The target is a bacterial OmpH family outer membrane protein.

Target sequence: MKKILKTFLVLSGAGVITSYGVDFVCVNGDKLLKESEYAQKLKKEVEKKRKEFIEKFQEKARELVTKIRQLQTELSSGMLSDEAKKEKQKELIKLQQELQMLQITTQQEVQRYITSQLQKLDKLTKSALKALSRVKGFKVALDCNAVLYYDPSVDITDEVAKILDQLAEEAEAEKK

Starting antibody Fv, numbered sequentially along its heavy (H:) and light (L:) chains: VH: EVKLLESGPGLVAPSESLSITCTISGFSETGPIISWIRQPPGKGLEWLGVILDEGGVLFNSLFKSRLSITRDNSKSQVFLEMDSLQTDDTAMYYCAKNLTPYTIDYWGQGTSVTVSS VL: EIVMTQSPKFMSTSIGDRVNITCKATQNKKSSLTWYQQKPGQSPQALIFLTSSRYTGVPARFTGSGSGTDFTLTINNVKSEDLADYFCLQGSKSLRTFGSGTKLEIK

In silico complex, binder last:
Amino acid sequence: MKKILKTFLVLSGAGVITSYGVDFVCVNGDKLLKESEYAQKLKKEVEKKRKEFIEKFQEKARELVTKIRQLQTELSSGMLSDEAKKEKQKELIKLQQELQMLQITTQQEVQRYITSQLQKLDKLTKSALKALSRVKGFKVALDCNAVLYYDPSVDITDEVAKILDQLAEEAEAEKK
Amino acid sequence: EVKLLESGPGLVAPSESLSITCTISGFSETGPIISWIRQPPGKGLEWLGVILDEGGVLFNSLFKSRLSITRDNSKSQVFLEMDSLQTDDTAMYYCAKNLTPYTIDYWGQGTSVTVSS
Amino acid sequence: EIVMTQSPKFMSTSIGDRVNITCKATQNKKSSLTWYQQKPGQSPQALIFLTSSRYTGVPARFTGSGSGTDFTLTINNVKSEDLADYFCLQGSKSLRTFGSGTKLEIK
Repeated sequence: MKKILKTFLVLSGAGVITSYGVDFVCVNGDKLLKESEYAQKLKKEVEKKRKEFIEKFQEKARELVTKIRQLQTELSSGMLSDEAKKEKQKELIKLQQELQMLQITTQQEVQRYITSQLQKLDKLTKSALKALSRVKGFKVALDCNAVLYYDPSVDITDEVAKILDQLAEEAEAEKK
Repeated sequence: EVKLLESGPGLVAPSESLSITCTISGFSETGPIISWIRQPPGKGLEWLGVILDEGGVLFNSLFKSRLSITRDNSKSQVFLEMDSLQTDDTAMYYCAKNLTPYTIDYWGQGTSVTVSS
Repeated sequence: EIVMTQSPKFMSTSIGDRVNITCKATQNKKSSLTWYQQKPGQSPQALIFLTSSRYTGVPARFTGSGSGTDFTLTINNVKSEDLADYFCLQGSKSLRTFGSGTKLEIK
């Protein structure tokens, strides 16, 4: 068969144009964070953990800063031999590098924790959306903020928040 | 299209055990959340229990001592076992797919069980 | 312990009427409420989930409302096909309880 015949179906505009259900819905991420009890609990846990990381950094940083200040005082005293100055200058640079590295690693730890918690929320949100797609009859869920226009009736954020919270309680029950 | 079909014995003698199979088809996910519900003739609905997607089971406390719910995902089947049946256990027995552990979404057609000598 | 008190138990109404069916819980457990319709000889079918969200294909004349311990299913403009038993289901962390049911008859 060297050629394929194309057939065009022409629908009459008068007969059976039904109002099909909405194939697209949207979810507002900021609204979801406010309305989901699980998301609010997660937000509080992230804030608590961030504070703990900062406090640990401050404790370790204080020890390093104290040693750095001591070395700076000794180096400015005028009482050290040339050999002692070189040794203490080398130690000062090492401690300054350790403090900088401590700051970088602390920031990385905070970011990894936040990312892991957001991934948990994303997974549950997608599970809630999958469950709702059968009940509500939609095919696609978009970010409400990525759409130029939407009618408020396609915003299903409230329903997603409620289903998400129910699924989160299931996960806790199964661990017991 | 999701379908749930209950298959049971129809008639059970008093003090004996009931076994009902729920066969699930048209569902893309493995291990759906499935509830068991019964309806005595002319009466309301009684929730019996639920098997969760990871295999955990929750029972109505009134029936817990007599019930077992298990599943075989390779056959897409969920099983209800009930011991020590009496005449007041006569009912239509349903399996149903849950949306969440709290919400029953889609019901099977039911299977009638009569407990009589 | 949580009981779903459903009222009325029986209602006879006319086509075109507005009907209210209520479910009351004895305790506020932040429950999600679902409403079911069971026509004679049929299994239950879901009407409303999450207290007020209609299941796809359910006519707009069915509306759900309520919060806390008090929930209402409203049927506006009752039709002959609405002859059925109606049930609520309360789902919470440790409890799944059906309401006692409401039989709706059409005059």

All structures and binding effects described here are computed predictions; none come from measurements.

Q: In CDR-H2, H:L52 packs against target residue E174. What is H:L52Y likely to do to binding?

A: Likely nothing, so the starting design remains the current lead. Tyrosine keeps the contact with E174 and also reaches the target's E170, but the extra reach seems to add little.

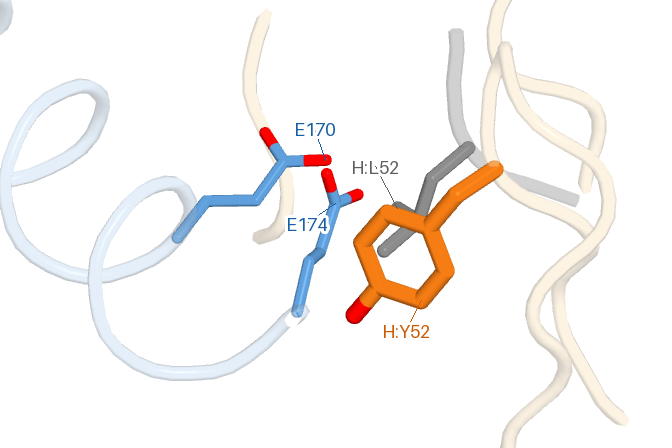
H:L52Y beside E170 and E174, with the old side chain in gray, the new one in orange and target residues in blue. Here and below, any dashes link polar atoms that lie close in one sampled model; the text follows the consensus of the predictions, so the two can differ.

Q: Consider H:P101I, in CDR-H3, where the proline rests on E170. Is it worth making?

A: Probably, yes. A gain in binding is predicted, and this becomes the current lead. The isoleucine only grazes Q166, E170 and A173 on the target, while H:L52 gains contact with A173 and the H:E54 backbone hydrogen-bonds to E174. Removing proline's rigid ring may let the neighboring loops settle better against the helix.

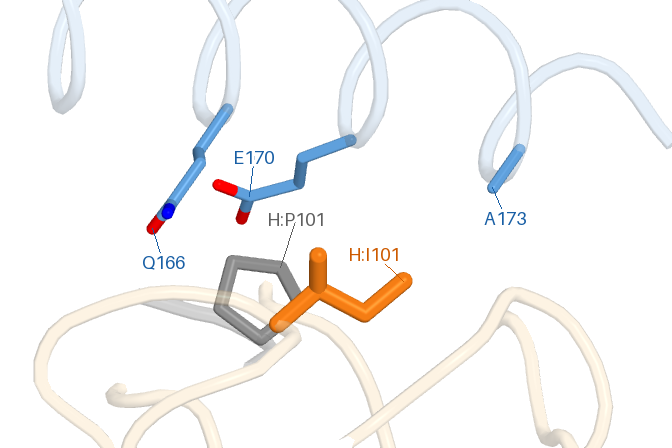
H:P101I with target residues Q166, E170 and A173.

Q: H:L52 now lies against A173 and E174. Is the H:L52F variant a stronger or weaker binder than the current lead?

A: Neither; it is predicted to be about on par, and leucine stays. Phenylalanine trades A173 for E170, and H:E54 loses its hold on E174. Neither aromatic ring tried here offers an advantage, suggesting that leucine is already large enough.

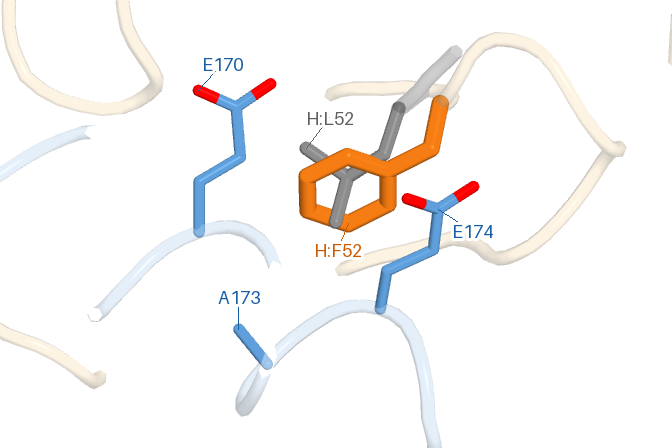
H:L52F with target residues E170, A173 and E174.

Q: The framework residue L:F49 sits against the target's L132, V135 and K136. Suppose L:F49Y were introduced. What would happen to binding?

A: It would probably weaken, so phenylalanine is kept. The new hydroxyl hydrogen-bonds to E159, but the ring loses K136. Nearby, L:T56 stops packing on V135, though it gains a hydrogen bond to that residue's backbone. The added polar contacts apparently do not repay the disturbed packing on this largely hydrophobic patch.

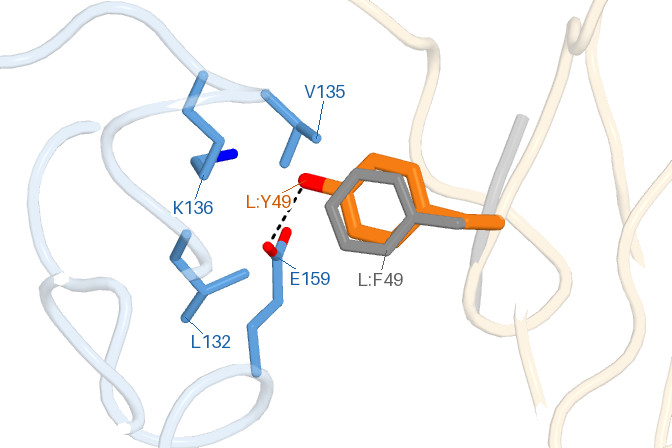
L:F49Y with target residues L132, V135, K136 and E159.

Q: H:E54 in CDR-H2 packs on E174 and bonds to it through the backbone, while placing a negative charge beside it. Should I prioritize H:E54L?

A: There is no particular reason to; predicted binding is about unchanged, and the lead stands. Leucine keeps both the packing and the bond while removing the like charge. Elsewhere, H:D105 gains a salt bridge with R134 as H:E29 loses one with K130. These shifts may cancel, or the repulsion may have cost little.

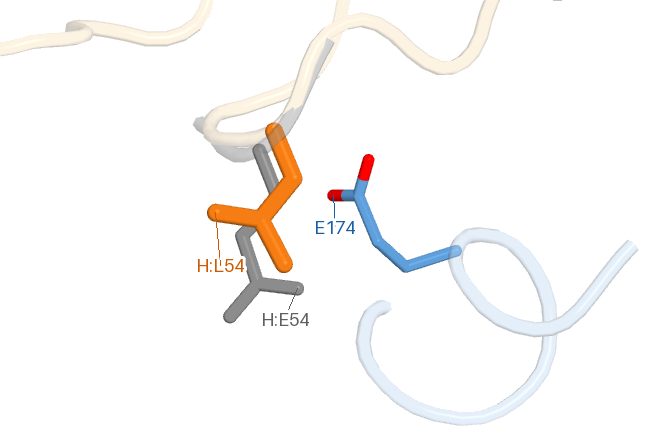
H:E54L next to target residue E174.

Q: H:G56 in CDR-H2 only brushes E174, and L:K93 in CDR-L3 has no steady target contact. What is H:G56A + L:K93P likely to do to binding?

A: Likely enhance it, and both mutations enter the current lead. The alanine packs on E174 and hydrogen-bonds to it through its backbone, while the proline lightly touches E169. H:E29 switches its salt bridge from K130 to R134. Both substitutions restrict backbone motion and may steady their loops, but this step cannot divide the credit.

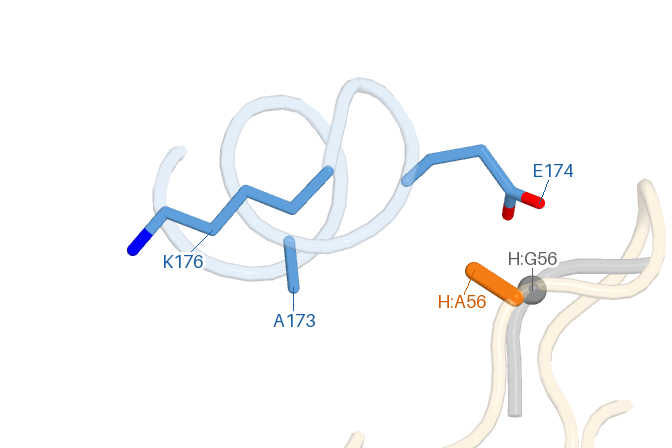
H:G56A with target residues A173, E174 and K176.

Q: H:A56 and H:I101 pack on and make backbone bonds to E174 and E170, respectively, and L:F49 covers L132, V135 and K136. Is H:A56H + H:I101R + L:F49Y worth making?

A: Probably not; binding is predicted to fall sharply, and all three are dropped. The variant has no reliable modelled placement, so its contacts cannot explain the result. L:F49Y was unfavorable alone, and the bulkier heavy-chain residues may add crowding, however well arginine might seem to suit an acidic helix.

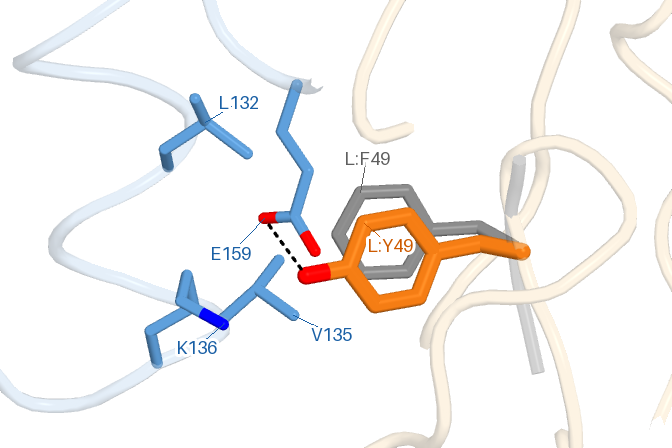
L:F49Y, one of this step's mutations, with target residues L132, V135, K136 and E159.

Q: H:E54 contacts E174, L:K29 in CDR-L1 has no steady partner, and L:S53 in CDR-L2 hydrogen-bonds to E159. Is H:E54D + L:K29Y + L:S53L stronger or weaker than the current lead?

A: Weaker, by prediction, so none is kept. The antibody docks differently, with L:L53 on V135 and neither H:D54 nor L:Y29 steadily touching the target. Leucine cannot replace serine's hydrogen bond, and the shorter aspartate may pack less well, but no single mutation can be blamed.

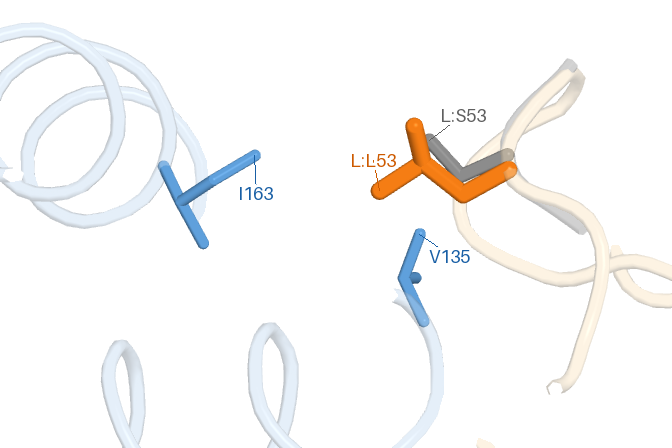
L:S53L with target residues V135 and I163, the old binder laid onto the new pose.

Q: In CDR-H3, H:Y102 packs on Q166 and E169 and hydrogen-bonds to E169. Suppose H:Y102F were introduced. What would happen to binding?

A: It would probably weaken, and tyrosine stays. The ring still packs on both residues, but the bond to E169 disappears, as does the one from H:A56 to E174. The hydroxyl, a good partner for a carboxylate, probably helps hold the loops in place.

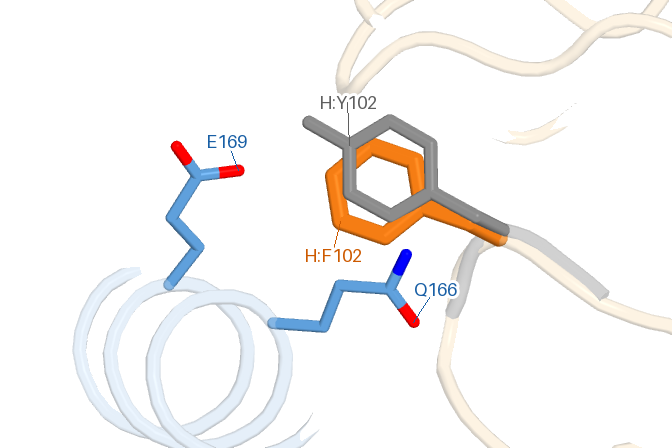
H:Y102F with target residues Q166 and E169.

Q: H:V57 and H:L58 in CDR-H2 make no lasting target contact, while H:Y102 engages Q166 and E169. Should I prioritize H:V57T + H:L58I + H:Y102F?

A: No, deprioritize it; predicted binding falls, and the lead is unchanged. H:T57 and H:I58 also stay off the target, and H:E29 moves from R134 back to K130. The same hydrogen bonds vanish as with H:Y102F alone, so the missing hydroxyl could account for the decline.

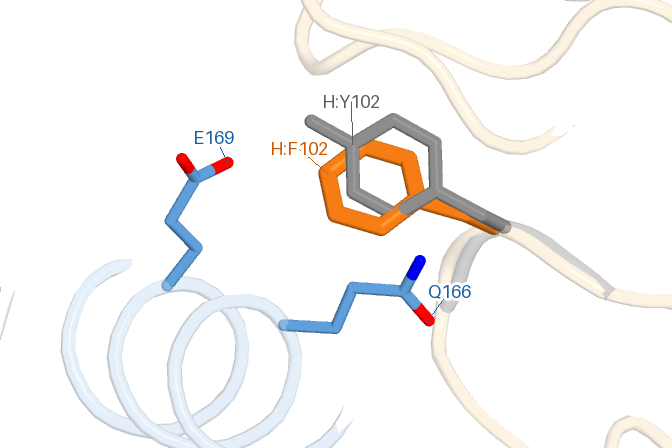
H:Y102F, one of this step's mutations, beside target residues Q166 and E169.

Q: H:T100 in CDR-H3 packs on I163 and Q166 and hydrogen-bonds to Q166. What is H:T100I likely to do to binding?

A: Likely diminish it greatly, so threonine is retained. Isoleucine adds packing on L167 but cannot bond to Q166. H:I33 also loses E170, H:G55 loses its backbone bond to E174, and R134 exchanges H:E29 for H:D105 and H:L99. Threonine's hydroxyl appears to position the loop in a way that extra hydrophobic contact cannot.

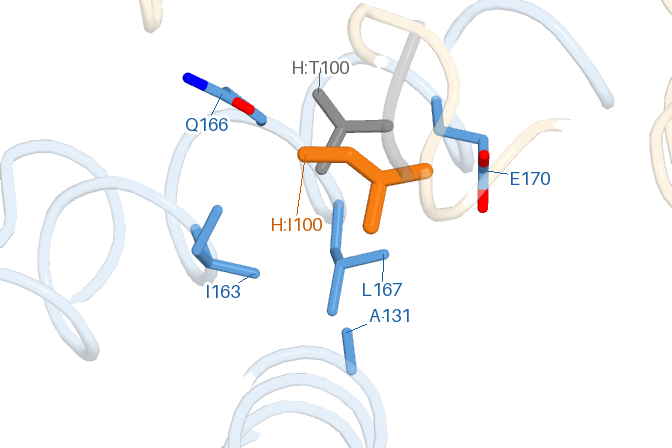
H:T100I with target residues A131, I163, Q166, L167 and E170.

Q: H:K97 in CDR-H3 sits near the like-charged R134, L:T56 in CDR-L2 packs on V135 and K136 with a backbone bond to V135, and L:P93 grazes E169. Is H:K97E + L:T56N + L:P93R worth making?

A: Not for binding; no real change is expected, and the lead stands. H:E97 forms a salt bridge with R134, but H:E29 loses its own. L:N56 keeps the backbone bond and packs on K136 and G137. L:R93 packs on E169 and A173 but approaches the positive K176. With H:G55 and H:A56 also losing their bonds to E174, gains and losses plausibly offset.

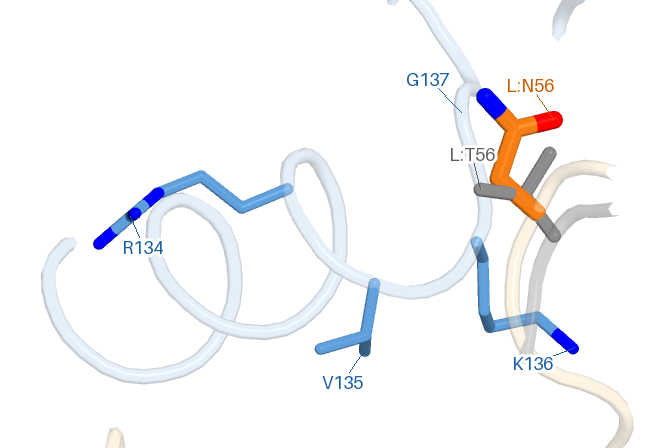
L:T56N with target residues R134, V135, K136 and G137.

Q: H:T100 packs on I163 and bonds to Q166, H:T103 in the same loop skims Q166, and L:S31 in CDR-L1 rests on K162. Is H:T100F + H:T103I + L:S31T stronger or weaker than the current lead?

A: It is predicted to be weaker and is set aside. Phenylalanine spreads across A131, I163, Q166 and L167, H:I103 only skims I163 and Q166, and L:T31 leaves K162. As with H:T100I, the bonds from H:100 to Q166 and from H:G55 to E174 are lost. That again points to threonine's hydroxyl, though the other mutations may contribute.

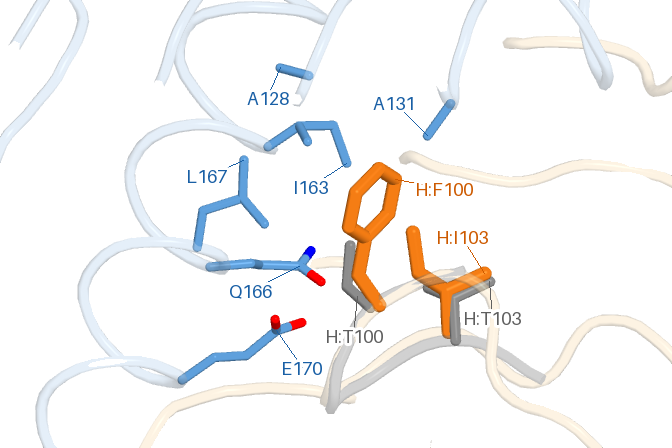
H:T100F and H:T103I with target residues including A131, I163, Q166 and L167.

Q: L:L50 in CDR-L2 nestles against E159, K162 and I163. Suppose L:L50W were introduced. What would happen to binding?

A: It would probably weaken severely, so leucine stays. No dependable arrangement of the complex emerges, leaving no new contacts to interpret. Tryptophan may simply be too large for the space against this helix.

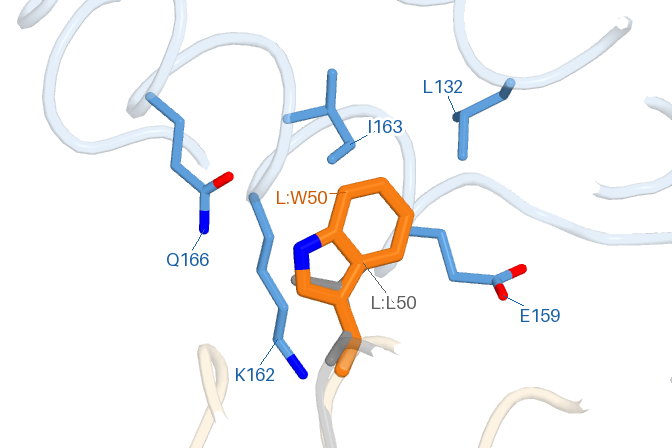
L:L50W with target residues including E159, K162 and I163, the variant laid onto the earlier design's pose.

Q: H:D53 in CDR-H2 bonds to E174 through its backbone, while H:S28 in CDR-H1 and L:R96 in CDR-L3 have no steady target contact. Should I prioritize H:S28P + H:D53S + L:R96K?

A: Yes, prioritize it; predicted binding rises, and this becomes the current lead. H:S53 keeps the backbone bond, H:P28 brushes R134, and L:K96 stays off the target. H:F27 now packs on R134, and H:E29 bridges both K130 and R134. Proline may brace CDR-H1, and serine removes a negative charge near an acidic surface, but their effects are not separated.

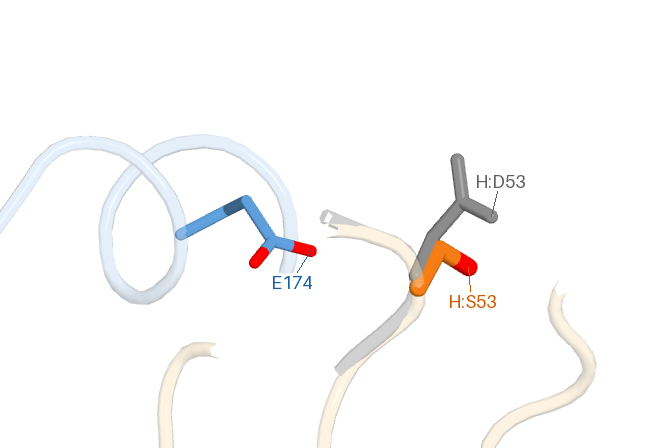
H:D53S next to target residue E174.

The best design overall carries H:S28P + H:D53S + H:G56A + H:P101I + L:K93P + L:R96K. It is predicted to bind far better than the starting antibody, with moderate confidence in the modelled interface.

Final sequence: VH: EVKLLESGPGLVAPSESLSITCTISGFPETGPIISWIRQPPGKGLEWLGVILSEGAVLFNSLFKSRLSITRDNSKSQVFLEMDSLQTDDTAMYYCAKNLTIYTIDYWGQGTSVTVSS VL: EIVMTQSPKFMSTSIGDRVNITCKATQNKKSSLTWYQQKPGQSPQALIFLTSSRYTGVPARFTGSGSGTDFTLTINNVKSEDLADYFCLQGSPSLKTFGSGTKLEIK

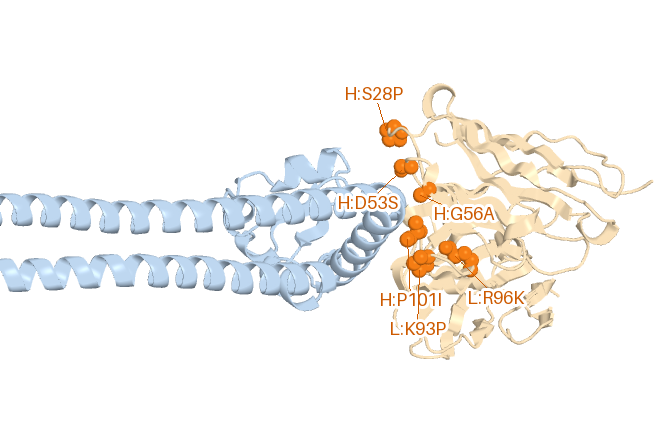
The final complex, with the target in pale blue, the binder in pale orange and side chains that differ from the start as orange spheres.

The predictions favor a binder that pairs hydrophobic packing with well-placed hydroxyls. H:T100 needs its bond to Q166 alongside packing on I163 and L167, and H:Y102 needs its bond to E169. Isoleucine is preferred to proline at H:101, against E169 and E170. H:L99, L:F49 and L:Y55 cover the nonpolar patch around V135, supported by the L:T56 backbone, while L:L50 lies against I163 and L:S53 bonds to E159.

At the edges, CDR-H2 holds E174 through backbone bonds from H:53 to H:56, with small residues at H:53, H:55 and H:56 in the best design. An acidic H:E29 meets the basic K130 and R134, and L:K30 meets E37.

The predictions argue against giving up the hydroxyl at H:100 or H:102, adding one at L:49, or putting tryptophan at L:50. Aromatic rings at H:52 bring no expected benefit, and a new contact is of doubtful value when it displaces existing ones.